# Minibinder mutations against a phosphoadenosine phosphosulphate reductase domain-containing protein

The binder covers a mostly helical surface where leucines and aromatic side chains lie among charged residues and neighbouring loops. This surface belongs to a phosphoadenosine phosphosulphate reductase domain-containing protein from Enterobacteriaceae, and the 69-residue minibinder meets it with two helices. All structures and changes in binding described here come from computation, not measurement.

Target sequence: MSIYKIPLPLNILEAARERITWTLNTLPRVCVSFSGGKDSGLMLHLTAELARHMGKKICVLFIDWEAQFSCTINYVQSLRELYTDVIEEFYWVALPLTTQNSLSQYQPEWQCWEHDVEWVRQPPQDAITDPDFFCFYQPGMTFEQFVREFAEWFSQKRPAAMMIGIRADESYNRFVAIASLNKQRFADDKPWTTAAPGGHSWYIYPIYDWKVEVYWQ

Starting binder: GEETREERERRARIAGALDFLESLLFQIAVLTKFFDSEGGDDAEEQKKIVVSVLEKFIADTIEEIKENL

The predicted pose of the binder on its target:
């Protein structure tokens, strides 16, 4: 049963554990931004397991963009069930949002859940499909705009965390999102924190310093 | 020769499923280290539960790949 052994230095895993633990102890509202990808799935597991150990509750934001593979959707549902004892609210969002079409360079924008068209699949019965559910939602919003507005909405005007499973070395845009010197940090020694718009939420990047080559050693 | 839309979509589905499979294997490897560093009977029990869920999705993803060949 050792086929899953991947060389990951224990110090970098312990650093991520410490960042998540600090966040759960410091910020009263914590939400995992879950995209269904490998790093966001791992982020949900680590945050939920640590929250359970600490007797804390978390929330999850999953933006369903309609065209995910069925195995991905089933996986997200299974994680929701696995952590039902820790998750206070699971925000499964199936609202029309505009995104870049990663499957076609000839149609660079795509809207999920578009009205009056045949959808690739149906959202779960308990998904958030009511455009009035979030007071900030407007037709035509992008995923990025939605996440920014959600972060402040979720805060309920209290200090809050959006836990984000991305790494700085994945792309130039990811590097800028995390490492820019112009970003406001929670503290000087916490470069994995950036202030979100609105003044109450913090973007938290617990695995920001993980590198691709460390993954596959 | 130009690739048909159906061929492109099928290749994208297989590539996506392979990426997801890789993701599941990586998650098992990291979470195994995480639970082993926690130590104790509770961590071992939770490790079994989590790994079992991920192994189920490995099997399901392999079946989806096979259905798209």
């Amino acid at each position: 049963m050792s086929i899953y052994k991947i060389p990951l230095p224990l110090n970098i895993l312990e650093a991520a554990r410490e960042r998540i633990t600090w966040t759960l102890n410091t910020l009263p509202r914590v939400c995992v931004s879950f995209s269904g990808g490998k790093d966001s799935g791992l982020m949900l597991h680590l945050t939920a397991e640590l929250a359970r150990h600490m007797g804390k509750k978390i929330c999850v934001l999953f933006i369903d963009w309609e065209a995910q593979f069925s195995c991905t959707i089933n996986y997200v549902q299974s994680l929701r069930e696995l952590y039902t004892d820790v998750i206070e609210e699971f925000y499964w969002v199936a609202l029309p949002l505009t995104t870049q079409n990663s499957l076609s360079q000839y149609q660079p924008e795509w809207q999920c859940w578009e009205h009056d068209v045949e959808w690739v699949r149906q959202p779960p019965q308990d998904a958030i499909t009511d455009p009035d559910f979030f007071c900030f939602y407007q037709p035509g919003m992008t995923f990025e705009q939605f996440v920014r507005e959600f972060a402040e909405w979720f805060s309920q005007k209290r200090p809050a965390a959006m836990m984000i499973g991305i790494r700085a070395d994945e792309s130039y845009n990811r590097f800028v999102a995390i490492a820019s010197l112009n970003k406001q940090r929670f503290a000087d020694d916490k470069p994995w924190t950036t202030a979100a718009p609105g003044g109450h939420s913090w973007y938290i990047y617990p695995i920001y310093d993980w590198k691709v080559e460390v993954y596959w050693q | 020769g130009e690739e048909t839309r159906e061929e492109r979509e099928r290749r994208a589905r297989i590539a996506g499923a392979l990426d997801f499979l890789e993701s599941l294997l990586f998650q098992i490897a990291v979470l195994t280290k995480f639970f082993d560093s926690e130590g104790g009977d509770d961590a071992e029990e939770q490790k079994k539960i989590v790994v079992s869920v991920l192994e189920k999705f490995i099997a399901d993803t392999i079946e989806e790949i096979k259905e798209n060949l």

Each design mutates the parent sequence, meaning the best binder so far.

## Lysine 33 to tyrosine

Predicted affinity falls. On helix 1, Lys33 rests against the target's Leu8, whereas tyrosine meets Leu10 and Leu13 instead. A flexible chain may suit this leucine patch better than a rigid ring, and lysine stays.

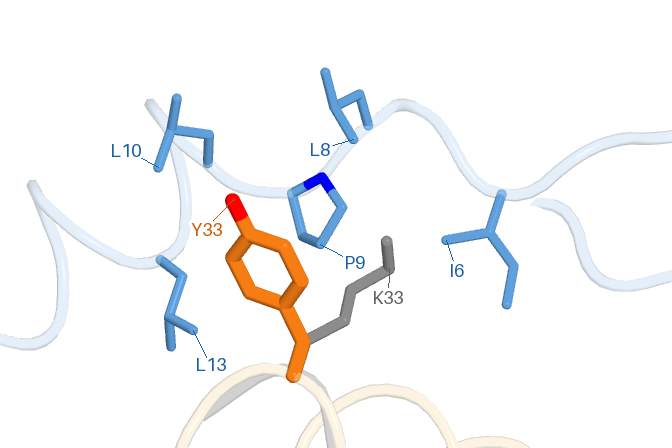
Lysine 33 to tyrosine near target Leu8, Leu10 and Leu13, with the old side chain gray, the new one orange and target residues blue. In every panel, a dashed line is a polar contact in that particular model; a bond that most other predictions lack is treated as absent in the text.

## Glutamine 46 to arginine

The modelled interaction gets stronger. Gln46, on helix 2, hydrogen-bonds to the target's Glu49. Arginine makes this a salt bridge and also lies against target Arg52, so the charge pairing appears to outweigh repulsion between the arginines. Elsewhere, the binder gains a backbone hydrogen bond from Phe34 to target Arg17 and a contact from Leu54 to target Tyr75. This becomes the parent sequence.

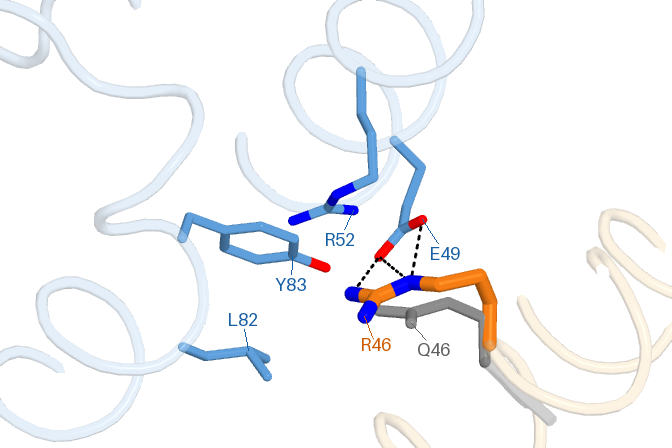
Glutamine 46 to arginine beside target Glu49 and Arg52.

## Glycine 16 to leucine and glutamate 38 to leucine

Together these are predicted to be harmless, without benefit. On helix 1, Gly16 grazes target Phe69, while Leu16 finds no lasting partner. Leu38 gives up a salt bridge to target Arg17 and only brushes it. Other shifts, including a new salt bridge from binder Asp19 to target Lys38, may compensate. Neither mutation is kept.

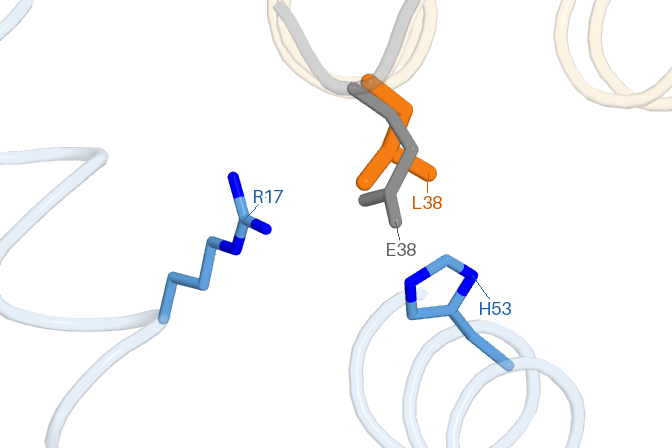
Glutamate 38 to leucine near target Arg17 and His53.

## Phenylalanine 26 to tyrosine

Predicted affinity is about the same. Phe26, on helix 1, sits among the target's Leu42, Trp210 and Trp216. Tyrosine keeps Leu42 but leaves the tryptophans for target Lys38, and hydrogen-bonds to target Asp39 and Arg167. Polar gains seem to balance lost aromatic packing. Phe26 stays.

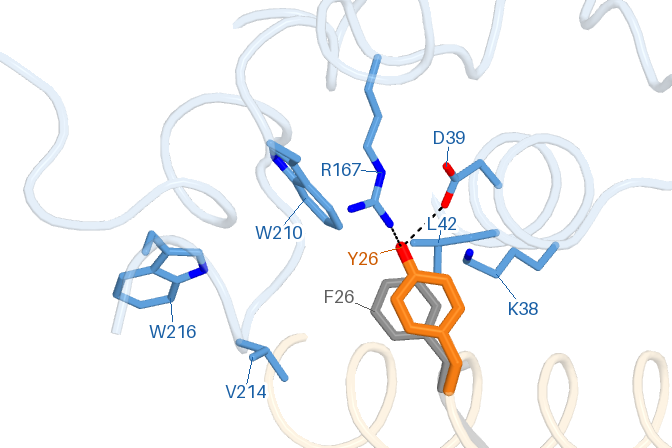
Phenylalanine 26 to tyrosine among target Asp39, Leu42, Arg167, Trp210 and Trp216.

## Valine 30 to isoleucine and leucine 31 to phenylalanine

The modelled interaction gets much weaker. On helix 1, Ile30 retains valine's target partners, Leu8, Leu42 and Trp210, while Phe31 adds target Leu46 to Leu42 and His45. These contacts do not explain the drop. Extra bulk may crowd a snug region, but neither mutation can be blamed individually. Both are dropped.

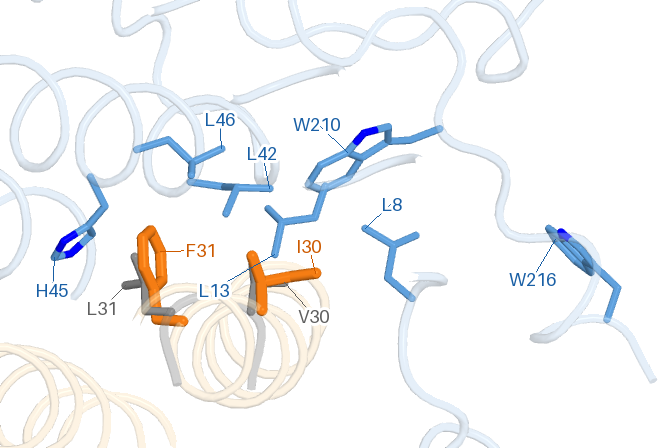
Valine 30 to isoleucine and leucine 31 to phenylalanine near target Leu8, Leu42, His45 and Trp210.

## Threonine 61 to serine

The predicted effect is neutral. Either side chain only skims target Cys71 from helix 2, suggesting that threonine's extra methyl matters little here. The parent sequence stands.

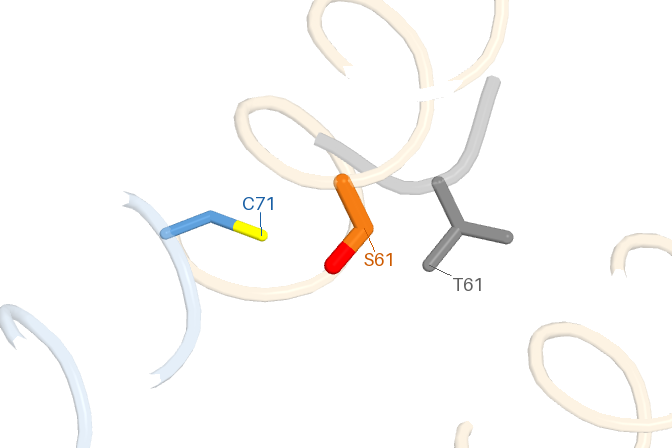
Threonine 61 to serine near target Cys71, with the old binder overlaid on the new pose.

## Arginine 46 to tyrosine

Predicted affinity falls sharply. Tyrosine still leans on target Arg52 but cannot form the salt bridge with Glu49, and binder Phe34 loses its backbone hydrogen bond to target Arg17. A stiff, bulky ring probably fits poorly where glutamine and arginine can both reach Glu49. Arg46 is retained.

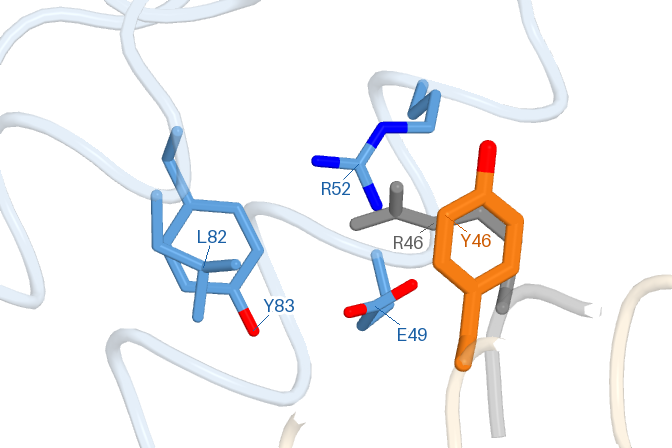
Arginine 46 to tyrosine beside target Glu49 and Arg52.

## Glutamate 38 to leucine

Alone, this mutation leaves predicted affinity essentially unchanged. The salt bridge to target Arg17 gives way to contact with target His53. The charge pair appears replaceable, perhaps because water competes for it. Glu38 remains in the parent sequence.

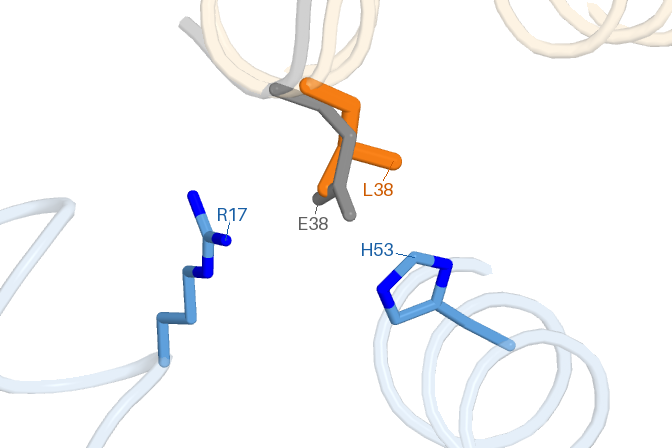
Glutamate 38 to leucine with target Arg17 and His53.

## Phenylalanine 34 to glutamate

This mutation is predicted to be very harmful. From helix 1, Phe34 nestles among the target's Arg17, Leu46, Glu49 and Leu50. The glutamate design cannot be placed reliably, so its contacts are unknown. Putting a negative charge beside those leucines and Glu49 would plausibly be costly. Phe34 stays.

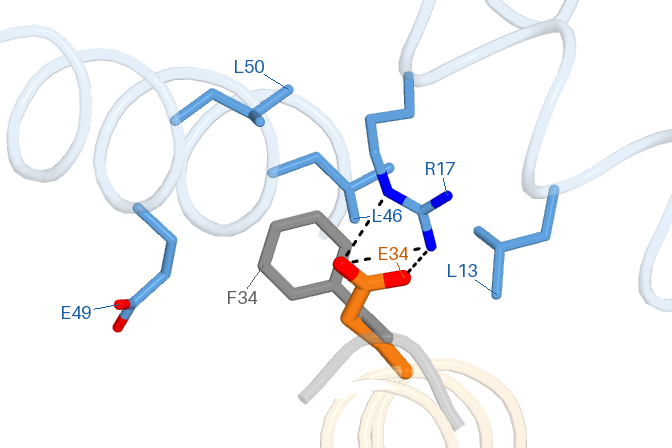
Phenylalanine 34 to glutamate with target Arg17, Leu46, Glu49 and Leu50.

## Glutamate 22 to threonine

The modelled interaction holds steady. Glu22, on helix 1, makes only glancing contact with target Tyr215, and threonine has no consistent partner, so there seems little to lose. The mutation is not carried forward.

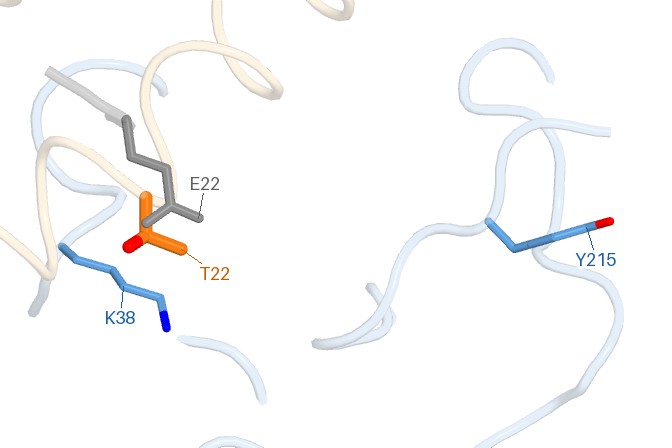
Glutamate 22 to threonine near target Lys38 and Tyr215.

## Alanine 17 to leucine and alanine 29 to glycine

Predicted affinity rises. Both sites are on helix 1. Ala17 lightly touches target Phe69, and Leu17 just reaches target Cys71. Ala29 rests on target Trp216, whereas glycine merely grazes target Ile6. Binder Phe26 also gains contact with target Lys38. These small changes neither explain the gain nor show which mutation is responsible. Both enter the parent sequence.

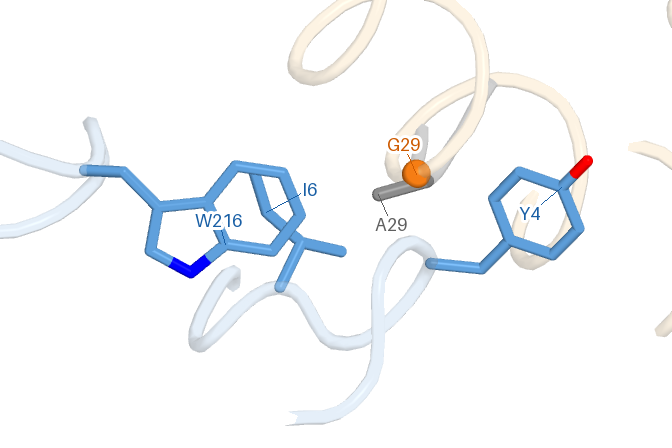
Alanine 29 to glycine near target Tyr4, Ile6 and Trp216.

## Valine 50 to threonine

Little changes in predicted affinity. Val50, on helix 2, is at the fringe of the target's His45, Glu49, Leu82 and Tyr83, and threonine stays near the last three. Such loose contact probably tolerates a similarly shaped polar residue. Valine stays.

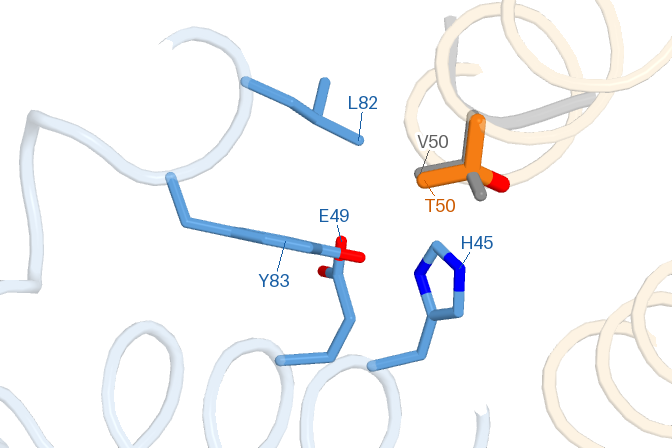
Valine 50 to threonine near target His45, Glu49, Leu82 and Tyr83.

## Serine 37 to glutamate and arginine 46 to histidine

The pair has a neutral predicted effect. On helix 1, Glu37 replaces serine's hydrogen bond to target Arg17 with a salt bridge and touches target Leu10, but approaches the target's like-charged Glu14. His46 loses the salt bridge to target Glu49, keeping only faint contact with it and Arg52. One bridge may offset the other, or histidine may simply be better tolerated than tyrosine. Neither mutation is adopted.

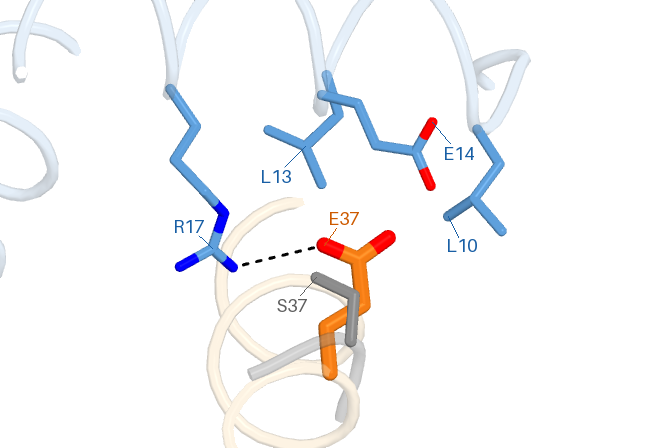
Serine 37 to glutamate beside target Leu10, Glu14 and Arg17.

## Serine 23 to tyrosine and isoleucine 49 to leucine

Predicted affinity is lower. Ser23, on helix 1, touches target Lys38, while tyrosine lies across Lys38 and Asp39 and hydrogen-bonds to their backbone. On helix 2, Leu49 meets target Leu82 more fully than isoleucine does. However, binder Phe26 loses target Lys38 and Leu42, and binder Gln27 loses a hydrogen bond to target His45. The new contacts may come at their neighbours' expense, though the two mutations cannot be separated. Both are discarded.

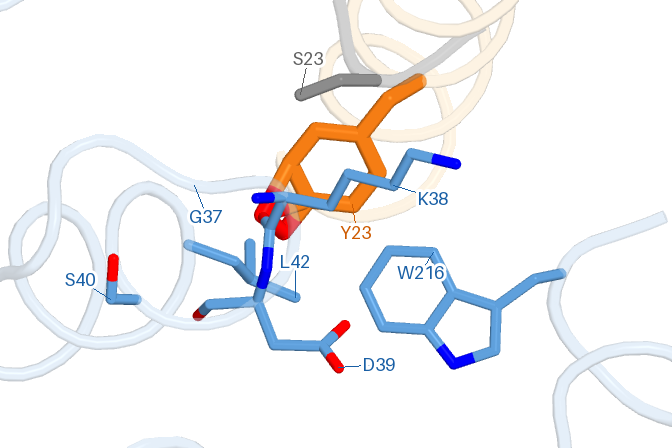
Serine 23 to tyrosine beside target Lys38, Asp39 and Leu42.

## Leucine 25 to phenylalanine

The swap is predicted to be harmless. This helix 1 side chain shifts from target Ile3 to Tyr4, apparently trading one hydrophobic contact for a comparable one. The parent sequence is unchanged.

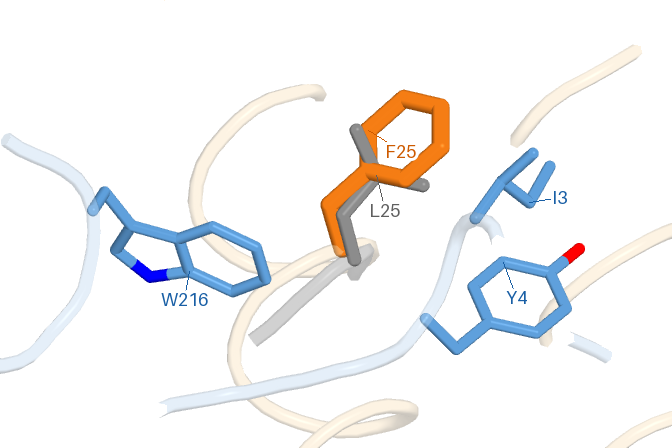
Leucine 25 to phenylalanine near target Ile3 and Tyr4.

## Phenylalanine 57 to alanine

The predicted effect is positive. From helix 2, Phe57 spans the target's Asn74, Tyr75 and Ser78, while alanine touches only Tyr75. Binder Leu17, Phe26 and Lys33 gain contacts with target Phe69, Arg167 and Leu13, respectively, although some with target Lys38 and His45 disappear. Removing the ring may let the whole binder settle differently. Ala57 joins the parent sequence.

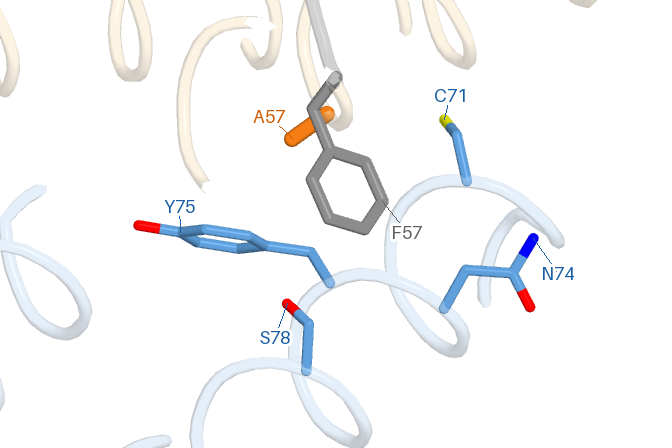
Phenylalanine 57 to alanine beside target Asn74, Tyr75 and Ser78.

## Glutamate 38 to phenylalanine

Predicted affinity stays about level. The ring exchanges the salt bridge for packing against the target's Arg17, Leu50 and His53. Meanwhile, binder Lys33 and Phe34 lose target Leu13, and Phe34 loses its backbone hydrogen bond to Arg17. Gains and losses seem to cancel, and Glu38 stays.

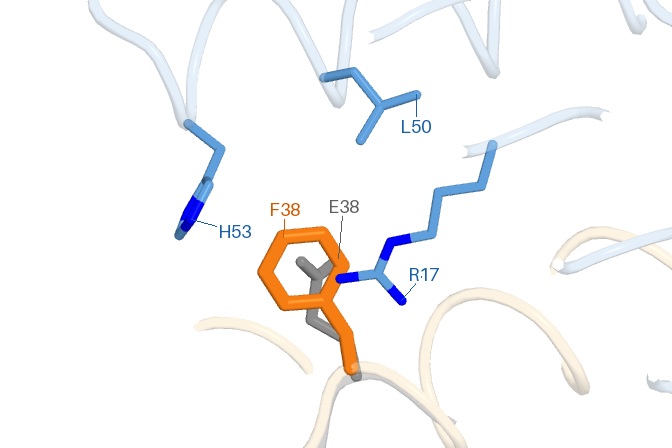
Glutamate 38 to phenylalanine with target Arg17, Leu50 and His53.

## The resulting binder

The best design combines alanine 17 to leucine, alanine 29 to glycine, glutamine 46 to arginine and phenylalanine 57 to alanine. Its predicted affinity is far higher than the starting binder's, and its interface is modelled with confidence.

Final sequence: GEETREERERRARIAGLLDFLESLLFQIGVLTKFFDSEGGDDAEERKKIVVSVLEKAIADTIEEIKENL

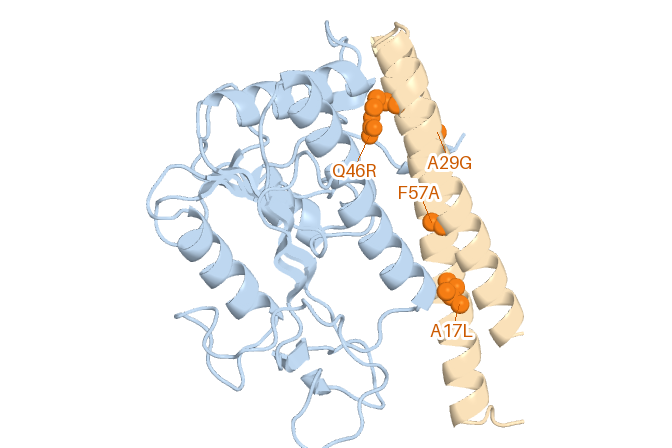
The whole complex, with the target pale blue, the binder pale orange and side chains that differ from the start as orange spheres.

## What this target wants

The predictions favor a hydrophobic face on binder helix 1: Phe34 against target Leu46 and Leu50, Val30 and Leu31 over target Leu42, and either phenylalanine or tyrosine at 26. Binder Phe20, Leu24 and Gln27 meet target Tyr75, though they are never varied. On helix 2, the predictions favor arginine at 46, paired with target Glu49, and a small residue at 57. Leu17 and Gly29 are supported only as a pair. Binder positions 22, 25, 38, 50 and 61 tolerate the substitutions tried, without predicted gain.

The predictions argue most against glutamate at 34, tyrosine at 46 and enlarging 30 and 31 together. They also disfavor tyrosine at 33 and the pairing of Tyr23 with Leu49. On this surface, a larger side chain with more contacts does not reliably raise predicted affinity.